# Antibody design against a charged site on a Bdellovibrio four-helix bundle

A surface crowded with both positive and negative charges is difficult to bind. Each buried charge needs a partner to replace the water it loses, and a side chain that attracts one residue may repel its neighbor. The target, a four-helix bundle protein from Bdellovibrio sp. 28-41-41, poses this problem across a patch of helices and adjoining loops.

Target sequence: MAFDGPFDVGRSAYRFFRFRFRTACGLRCGLVIAFGFWMLEKFDAYVVAKEFYQKCKRLELPGILQDQLHRATSSIALNLAEGSGKRTPADQRRFYSISYGSLRECQAILELEDINDPDLKILVNRLGAMLFKLSKKTETKT

Starting antibody Fv: VH: QVQLQQSGPELVRPGASVKMSCKASGYTFTAYYMHWVKQRPGQALEWIGMIGPRSGKTTLNQKFRGKATLNVDKSSNTAYMQLSSLTSEDSAVYYCARLDPPRNYWGQGTTLTVSS VL: DIQMTQSPASLSASVGETVTITCRASENIGNDLTWYQQKQGKSPQLLVYNANRLKEGVPSRFSGSGSGTQFSLKINSLQPEDFGGYFCQHESSYPWTFGGGTKLEVK

All structures and binding outcomes here are computed, and none is measured by experiment. The prefixes H: and L: mark the antibody's heavy and light chains, and unprefixed residues belong to the target. Numbering is sequential along each chain. Each candidate is built from and compared with the working design, the best so far.

## The heavy-chain loops around Lys55, Arg58 and Glu60

If H:Y33D and L:S93P are made, the antibody is predicted to bind far worse. H:Tyr33 in CDR-H1 rests against Arg58 and Glu60, while L:Ser93 in CDR-L3 has no consistent target contact. The candidate yields no reliable bound structure. Aspartate plausibly gives up ring packing and repels Glu60, although the proline could also distort its own loop.

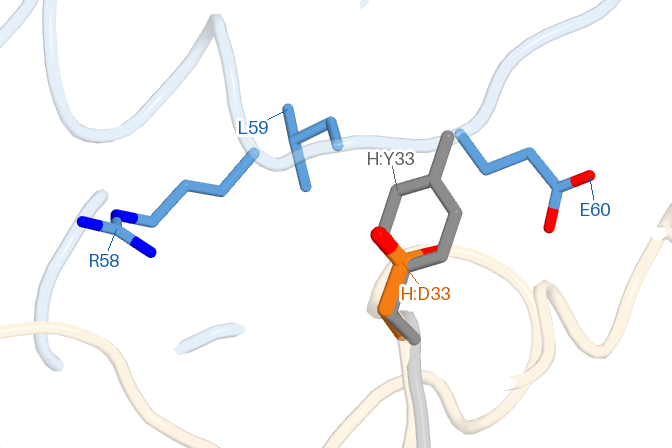
H:Y33D beside Arg58, Leu59 and Glu60, with the old side chain gray, the new one orange and target residues blue. Throughout, dashed lines are the polar contacts of just the one model drawn; the text counts only contacts that most of the models share.

Predicted affinity following H:Y33V and H:P53A turns out about unchanged. H:Val33 leaves Arg58 and Glu60 for Pro6 and Phe7, and in CDR-H2 the backbone of H:Ala53 hydrogen-bonds to Glu60, which the proline only grazes. H:Met50 also meets Pro6 and Phe7, and H:Lys57 pairs with Asp4, but H:Pro101 loses Arg58 and L:Asn31 loses Gln54. Gains and losses appear to cancel, and the starting design stays.

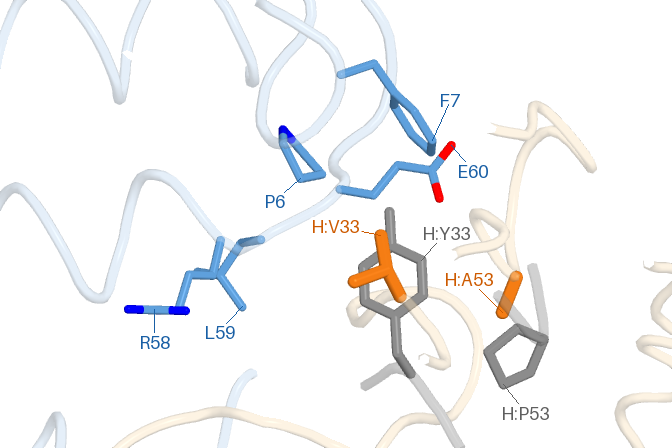
H:Y33V and H:P53A with Pro6, Phe7, Arg58 and Glu60.

The modelled outcome of H:D100G with H:P102G is a greatly destabilized complex. In CDR-H3, H:Asp100 forms a salt bridge with Lys55, and H:Pro102 lies against Lys55 and Asp119. With the glycines, no dependable binding arrangement emerges. They remove both side chains and probably loosen the loop, making it costlier to order on binding.

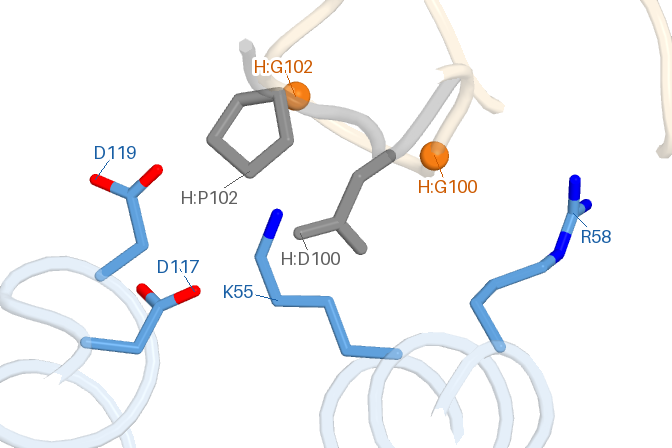
H:D100G and H:P102G with Lys55, Arg58, Asp117 and Asp119.

H:L99T is worth a look, because it impairs predicted binding. Leucine and threonine both hydrogen-bond to Arg58 through their backbone, but the surroundings change. H:Tyr33 and H:Asp100 gain contacts around Arg58, while H:Pro101 loses its hold on Lys55 and Arg58, and L:Asn31 its bond to Gln54. Leucine may therefore help by supporting the shape of CDR-H3.

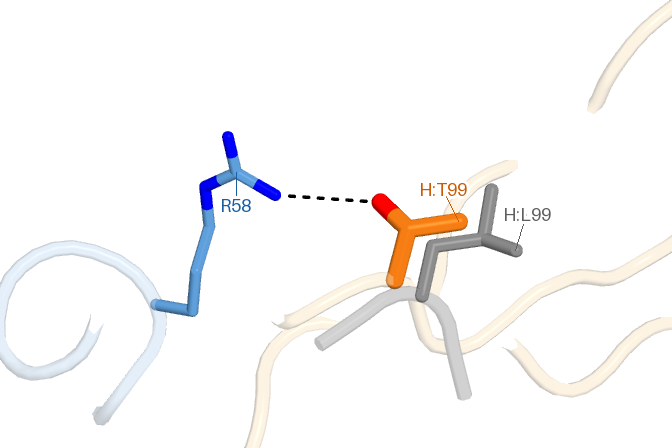
H:L99T next to Arg58.

When H:P101T is introduced into the working design, predicted binding declines sharply. H:Pro101 sits against Arg58 and makes a backbone hydrogen bond to Lys55, whereas the threonine candidate cannot be placed on the target with confidence. A hydroxyl group buried without a partner is one possible cause, but there are no new contacts to confirm it.

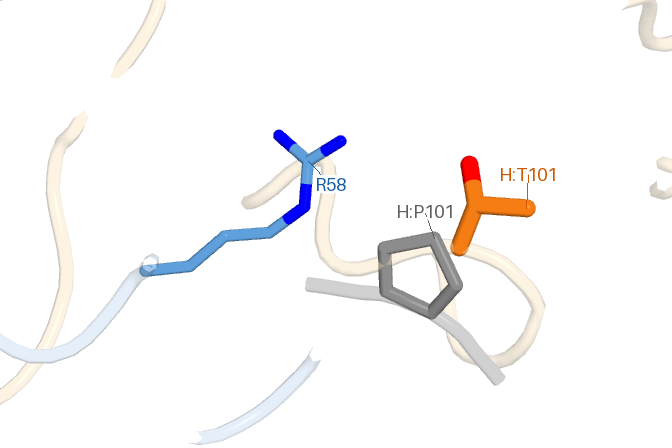
H:P101T next to Arg58.

## The light-chain edge and the heavy-chain flanks

Following L:N31F and L:R53G, the antibody is expected to bind about as strongly as before. In CDR-L1, the hydrogen bond from L:Asn31 to Gln54 gives way to phenylalanine packing against Phe37. In CDR-L2, glycine removes a salt bridge to Glu51 but also a close approach to the like-charged Arg126. Hydrogen bonds from L:Asn50 to Gln54 and H:Arg54 to the Glu60 backbone disappear too. The trades seem to balance, and neither substitution is kept.

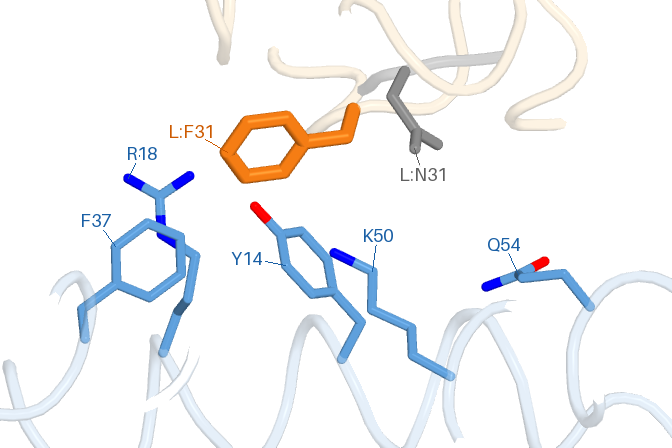
L:N31F among Tyr14, Arg18, Phe37, Lys50 and Gln54.

If H:T30I and L:D32E are made, the antibody is predicted to bind better. H:Thr30 and its replacement both only brush Glu60. L:Asp32 hydrogen-bonds to Gln54, while glutamate, one methylene longer, reaches Lys57 and forms a salt bridge. That pairing is the more visible explanation, though neither substitution is tested alone. Both enter the working design.

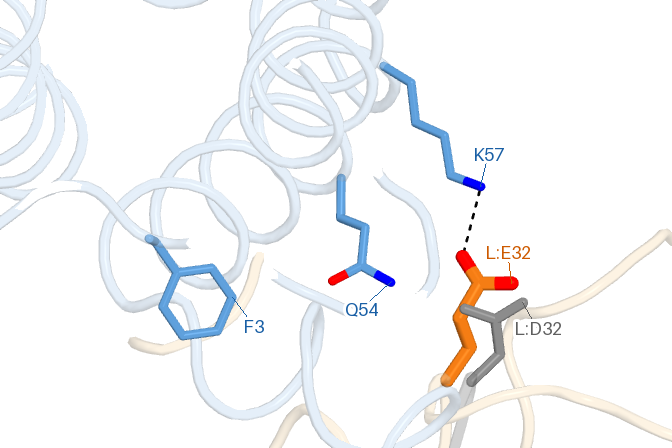
L:D32E with Phe3, Gln54 and Lys57.

Computed affinity following H:P102Q and L:N31W turns out lower. H:Gln102 exchanges proline's packing against Asp119 for a hydrogen bond to the Glu51 backbone. Its neighbor H:Pro101 settles against Gln54 and Lys55 but loses its backbone bond to Lys55. L:Trp31 gives up the bond to Gln54 and merely skims Glu41 and Lys50. Either a rearranged CDR-H3 or a large ring with little to cover could account for the loss.

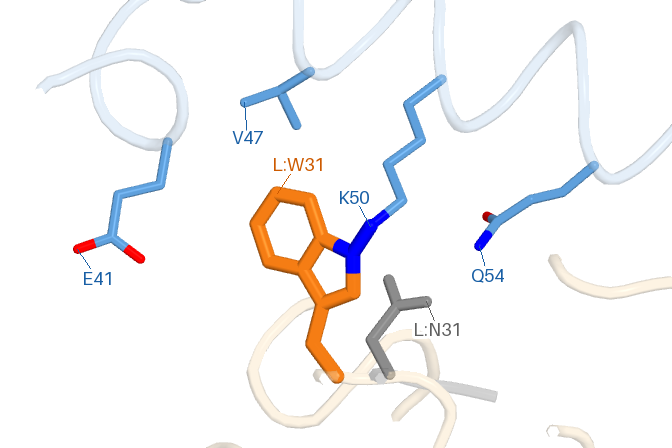
L:N31W with Glu41, Val47, Lys50 and Gln54.

The predicted outcome of H:Y32V with H:R54Y is a less stable complex. H:Tyr32 lies against Leu59 and hydrogen-bonds to Asp117, whereas valine hardly reaches Arg58 and Leu59. H:Arg54 stretches along Glu60, Leu61 and Pro62 and pairs with Glu113. Tyrosine there retains only the Pro62 packing and the bond from its own backbone to Glu60. Both substitutions remove a partner for a target carboxylate, so both may contribute.

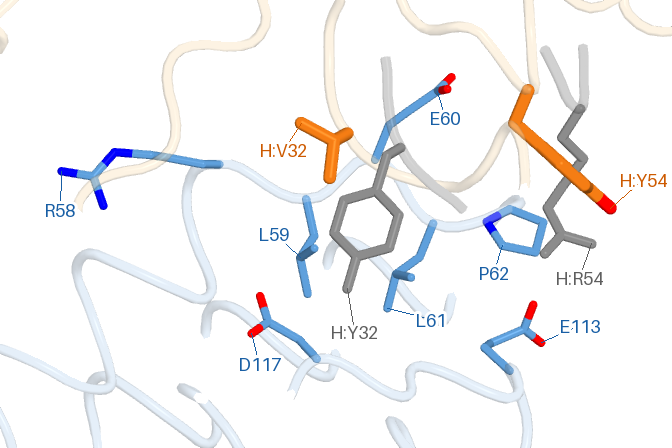
H:Y32V and H:R54Y with Arg58 through Pro62, Glu113 and Asp117.

L:R53S is worth a look, because it scarcely moves predicted binding. Arginine forms a salt bridge with Glu51, and serine makes no lasting contact. This ion pair probably earns little more than it costs in lost hydration, consistent with the earlier glycine candidate. The working design keeps its arginine.

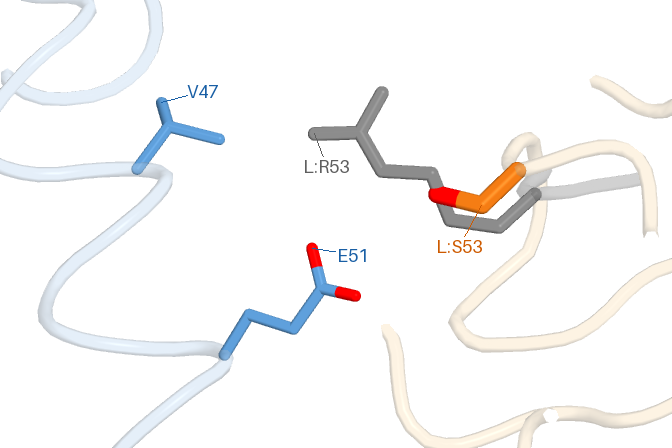
L:R53S near Val47 and Glu51.

When L:N31D and L:W96Y are introduced, modelled binding improves. L:Asp31 replaces the hydrogen bond to Gln54 with a salt bridge to Lys50. In CDR-L3, L:Trp96 only grazes Arg58 and tyrosine has no persistent contact, while H:Asp100 gains a salt bridge to that arginine. Better charge pairing is a reasonable inference, but the contributions cannot be separated. Both substitutions are carried forward.

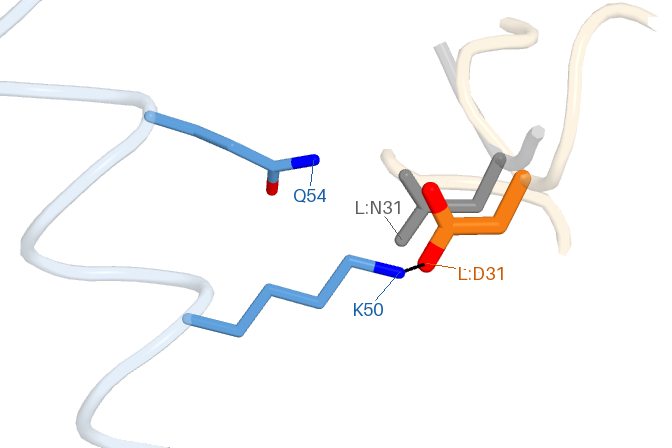
L:N31D with Lys50 and Gln54.

## CDR-H2 and the center of the interface

Following H:G52Y, the antibody is predicted to bind far more weakly. H:Gly52 lies just within reach of Glu60, close to where H:Arg54 and H:Ser55 hydrogen-bond to that residue. No trustworthy complex emerges with tyrosine. Most likely the ring has no room, or the loop needs a backbone shape that suits glycine.

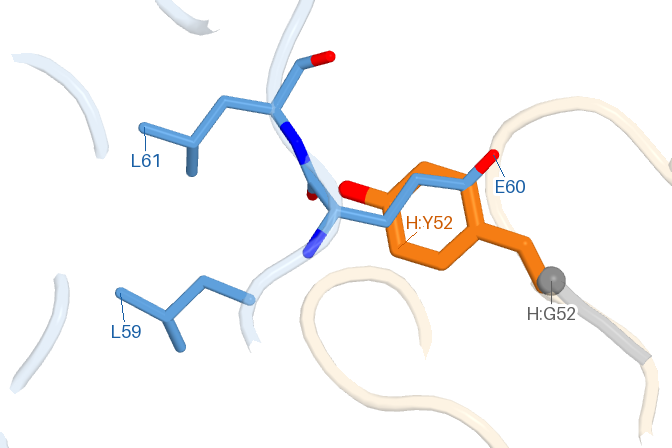
H:G52Y laid onto the earlier design's pose, beside Leu59, Glu60 and Leu61.

If H:Y33V and H:P102Y are made, the antibody is expected to bind worse. H:Val33 again leaves Arg58 and Glu60, touching Pro6, and H:Tyr102 adds Leu123 to the existing Asp119 contact. The antibody shifts, bringing H:Val2 to Pro118 and H:Thr28 to Ile115 and Asn116. It loses the H:Asp100 bridge to Arg58 and the H:Pro101 backbone bond to Lys55. The added contacts apparently do not repay these central losses.

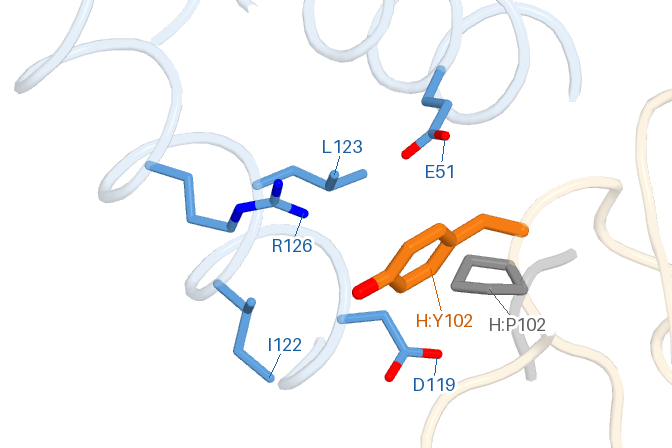
H:P102Y with Glu51, Asp119, Ile122, Leu123 and Arg126, the old binder laid onto the new pose.

Predicted affinity following H:Y33Q and H:D100E turns out far lower. Glutamine loses the tyrosine's packing against Arg58 and Glu60, keeping only a marginal touch on Arg58. H:Glu100 lies against Lys55 and Arg58 without the salt bridges that aspartate makes. The antibody shifts again, with the same gains at H:Val2 and H:Thr28, and H:Pro101 loses its Lys55 bond and Arg58 packing. Conserving a charge need not conserve its geometry, though the missing ring may also drive the change.

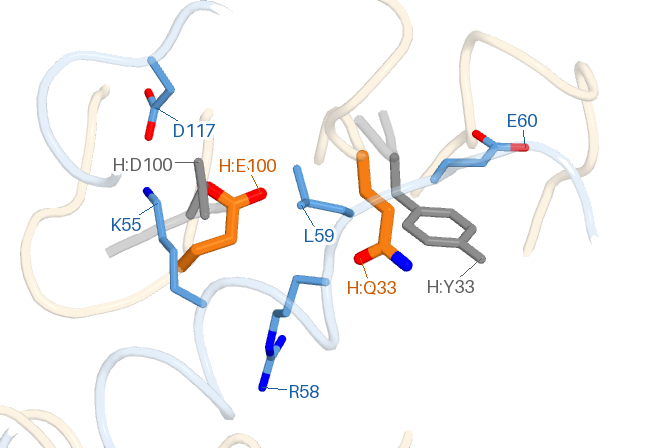
H:Y33Q and H:D100E with Lys55, Arg58, Leu59, Glu60 and Asp117.

The computed outcome of H:P101I is a more stable complex. Isoleucine preserves the backbone bond to Lys55 and packs against Gln54 and Lys55, where proline leans on Arg58. H:Tyr32 gains packing against Asp117 and the H:Leu99 backbone bonds to Arg58, although H:Asp100 loses its bridge to that residue. Threonine is also beta-branched yet fares badly here, so the benefit probably comes from a larger nonpolar surface covering the carbon stems of polar side chains. The substitution is kept.

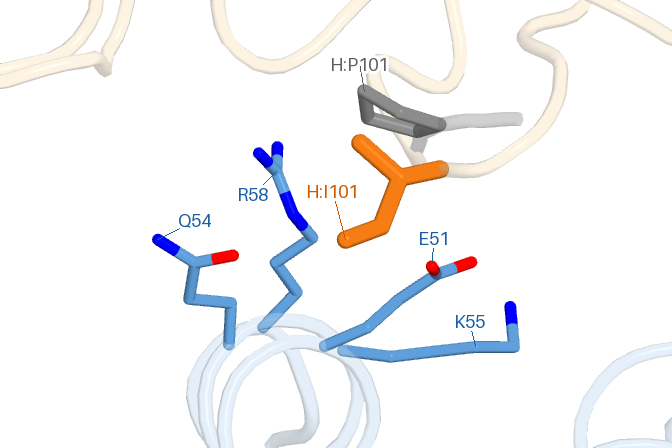
H:P101I with Glu51, Gln54, Lys55 and Arg58, the old binder laid onto the new pose.

## The interface as a whole

The best design combines H:T30I, H:P101I, L:N31D, L:D32E and L:W96Y. It is predicted to bind far better than the starting antibody, and its interface is modelled with confidence.

Final sequence: VH: QVQLQQSGPELVRPGASVKMSCKASGYTFIAYYMHWVKQRPGQALEWIGMIGPRSGKTTLNQKFRGKATLNVDKSSNTAYMQLSSLTSEDSAVYYCARLDIPRNYWGQGTTLTVSS VL: DIQMTQSPASLSASVGETVTITCRASENIGDELTWYQQKQGKSPQLLVYNANRLKEGVPSRFSGSGSGTQFSLKINSLQPEDFGGYFCQHESSYPYTFGGGTKLEVK

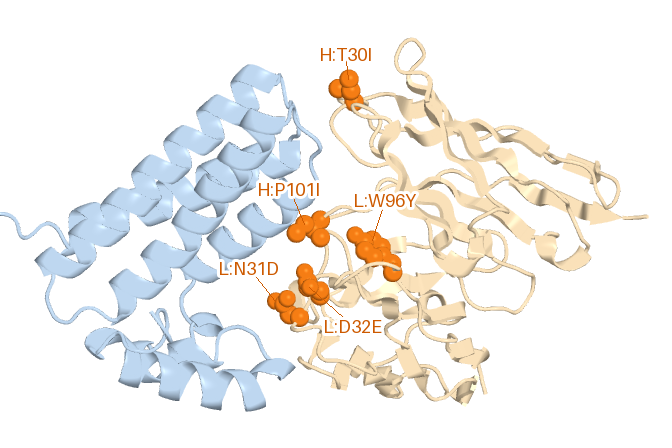
The final complex, with the target pale blue, the antibody pale orange and side chains that differ from the start as orange spheres.

The predictions favor a heavy chain that combines close packing with well-placed charges. In CDR-H3, that means leucine at H:99, a short acid at H:100 for Lys55, nonpolar isoleucine at H:101 and proline at H:102. H:Arg98 and H:Arg103 pair with Asp117 and Asp119, though neither is varied. Around the target's Glu60 loop, the preferred set is aromatic H:Tyr32 and H:Tyr33, small H:Gly52 and long, positive H:Arg54, with H:Ser55 adding hydrogen bonds.

On the light chain, the predictions favor acids facing the target's basic residues: L:Asp31 meets Lys50, and the unvaried L:Glu91 meets Arg58. L:Glu32 arrives in an improving pair, but its Lys57 bridge is not among the final contacts. L:Arg53 appears dispensable.

The predictions argue against bulk at H:52, threonine at H:99 or H:101, and paired glycines in CDR-H3. Every candidate that replaces H:Asp100 or H:Pro102, or puts aspartate or glutamine at H:33, also fares worse, though always alongside another substitution. New peripheral contacts look like a poor trade whenever they cost the backbone hydrogen bond from H:101 to Lys55.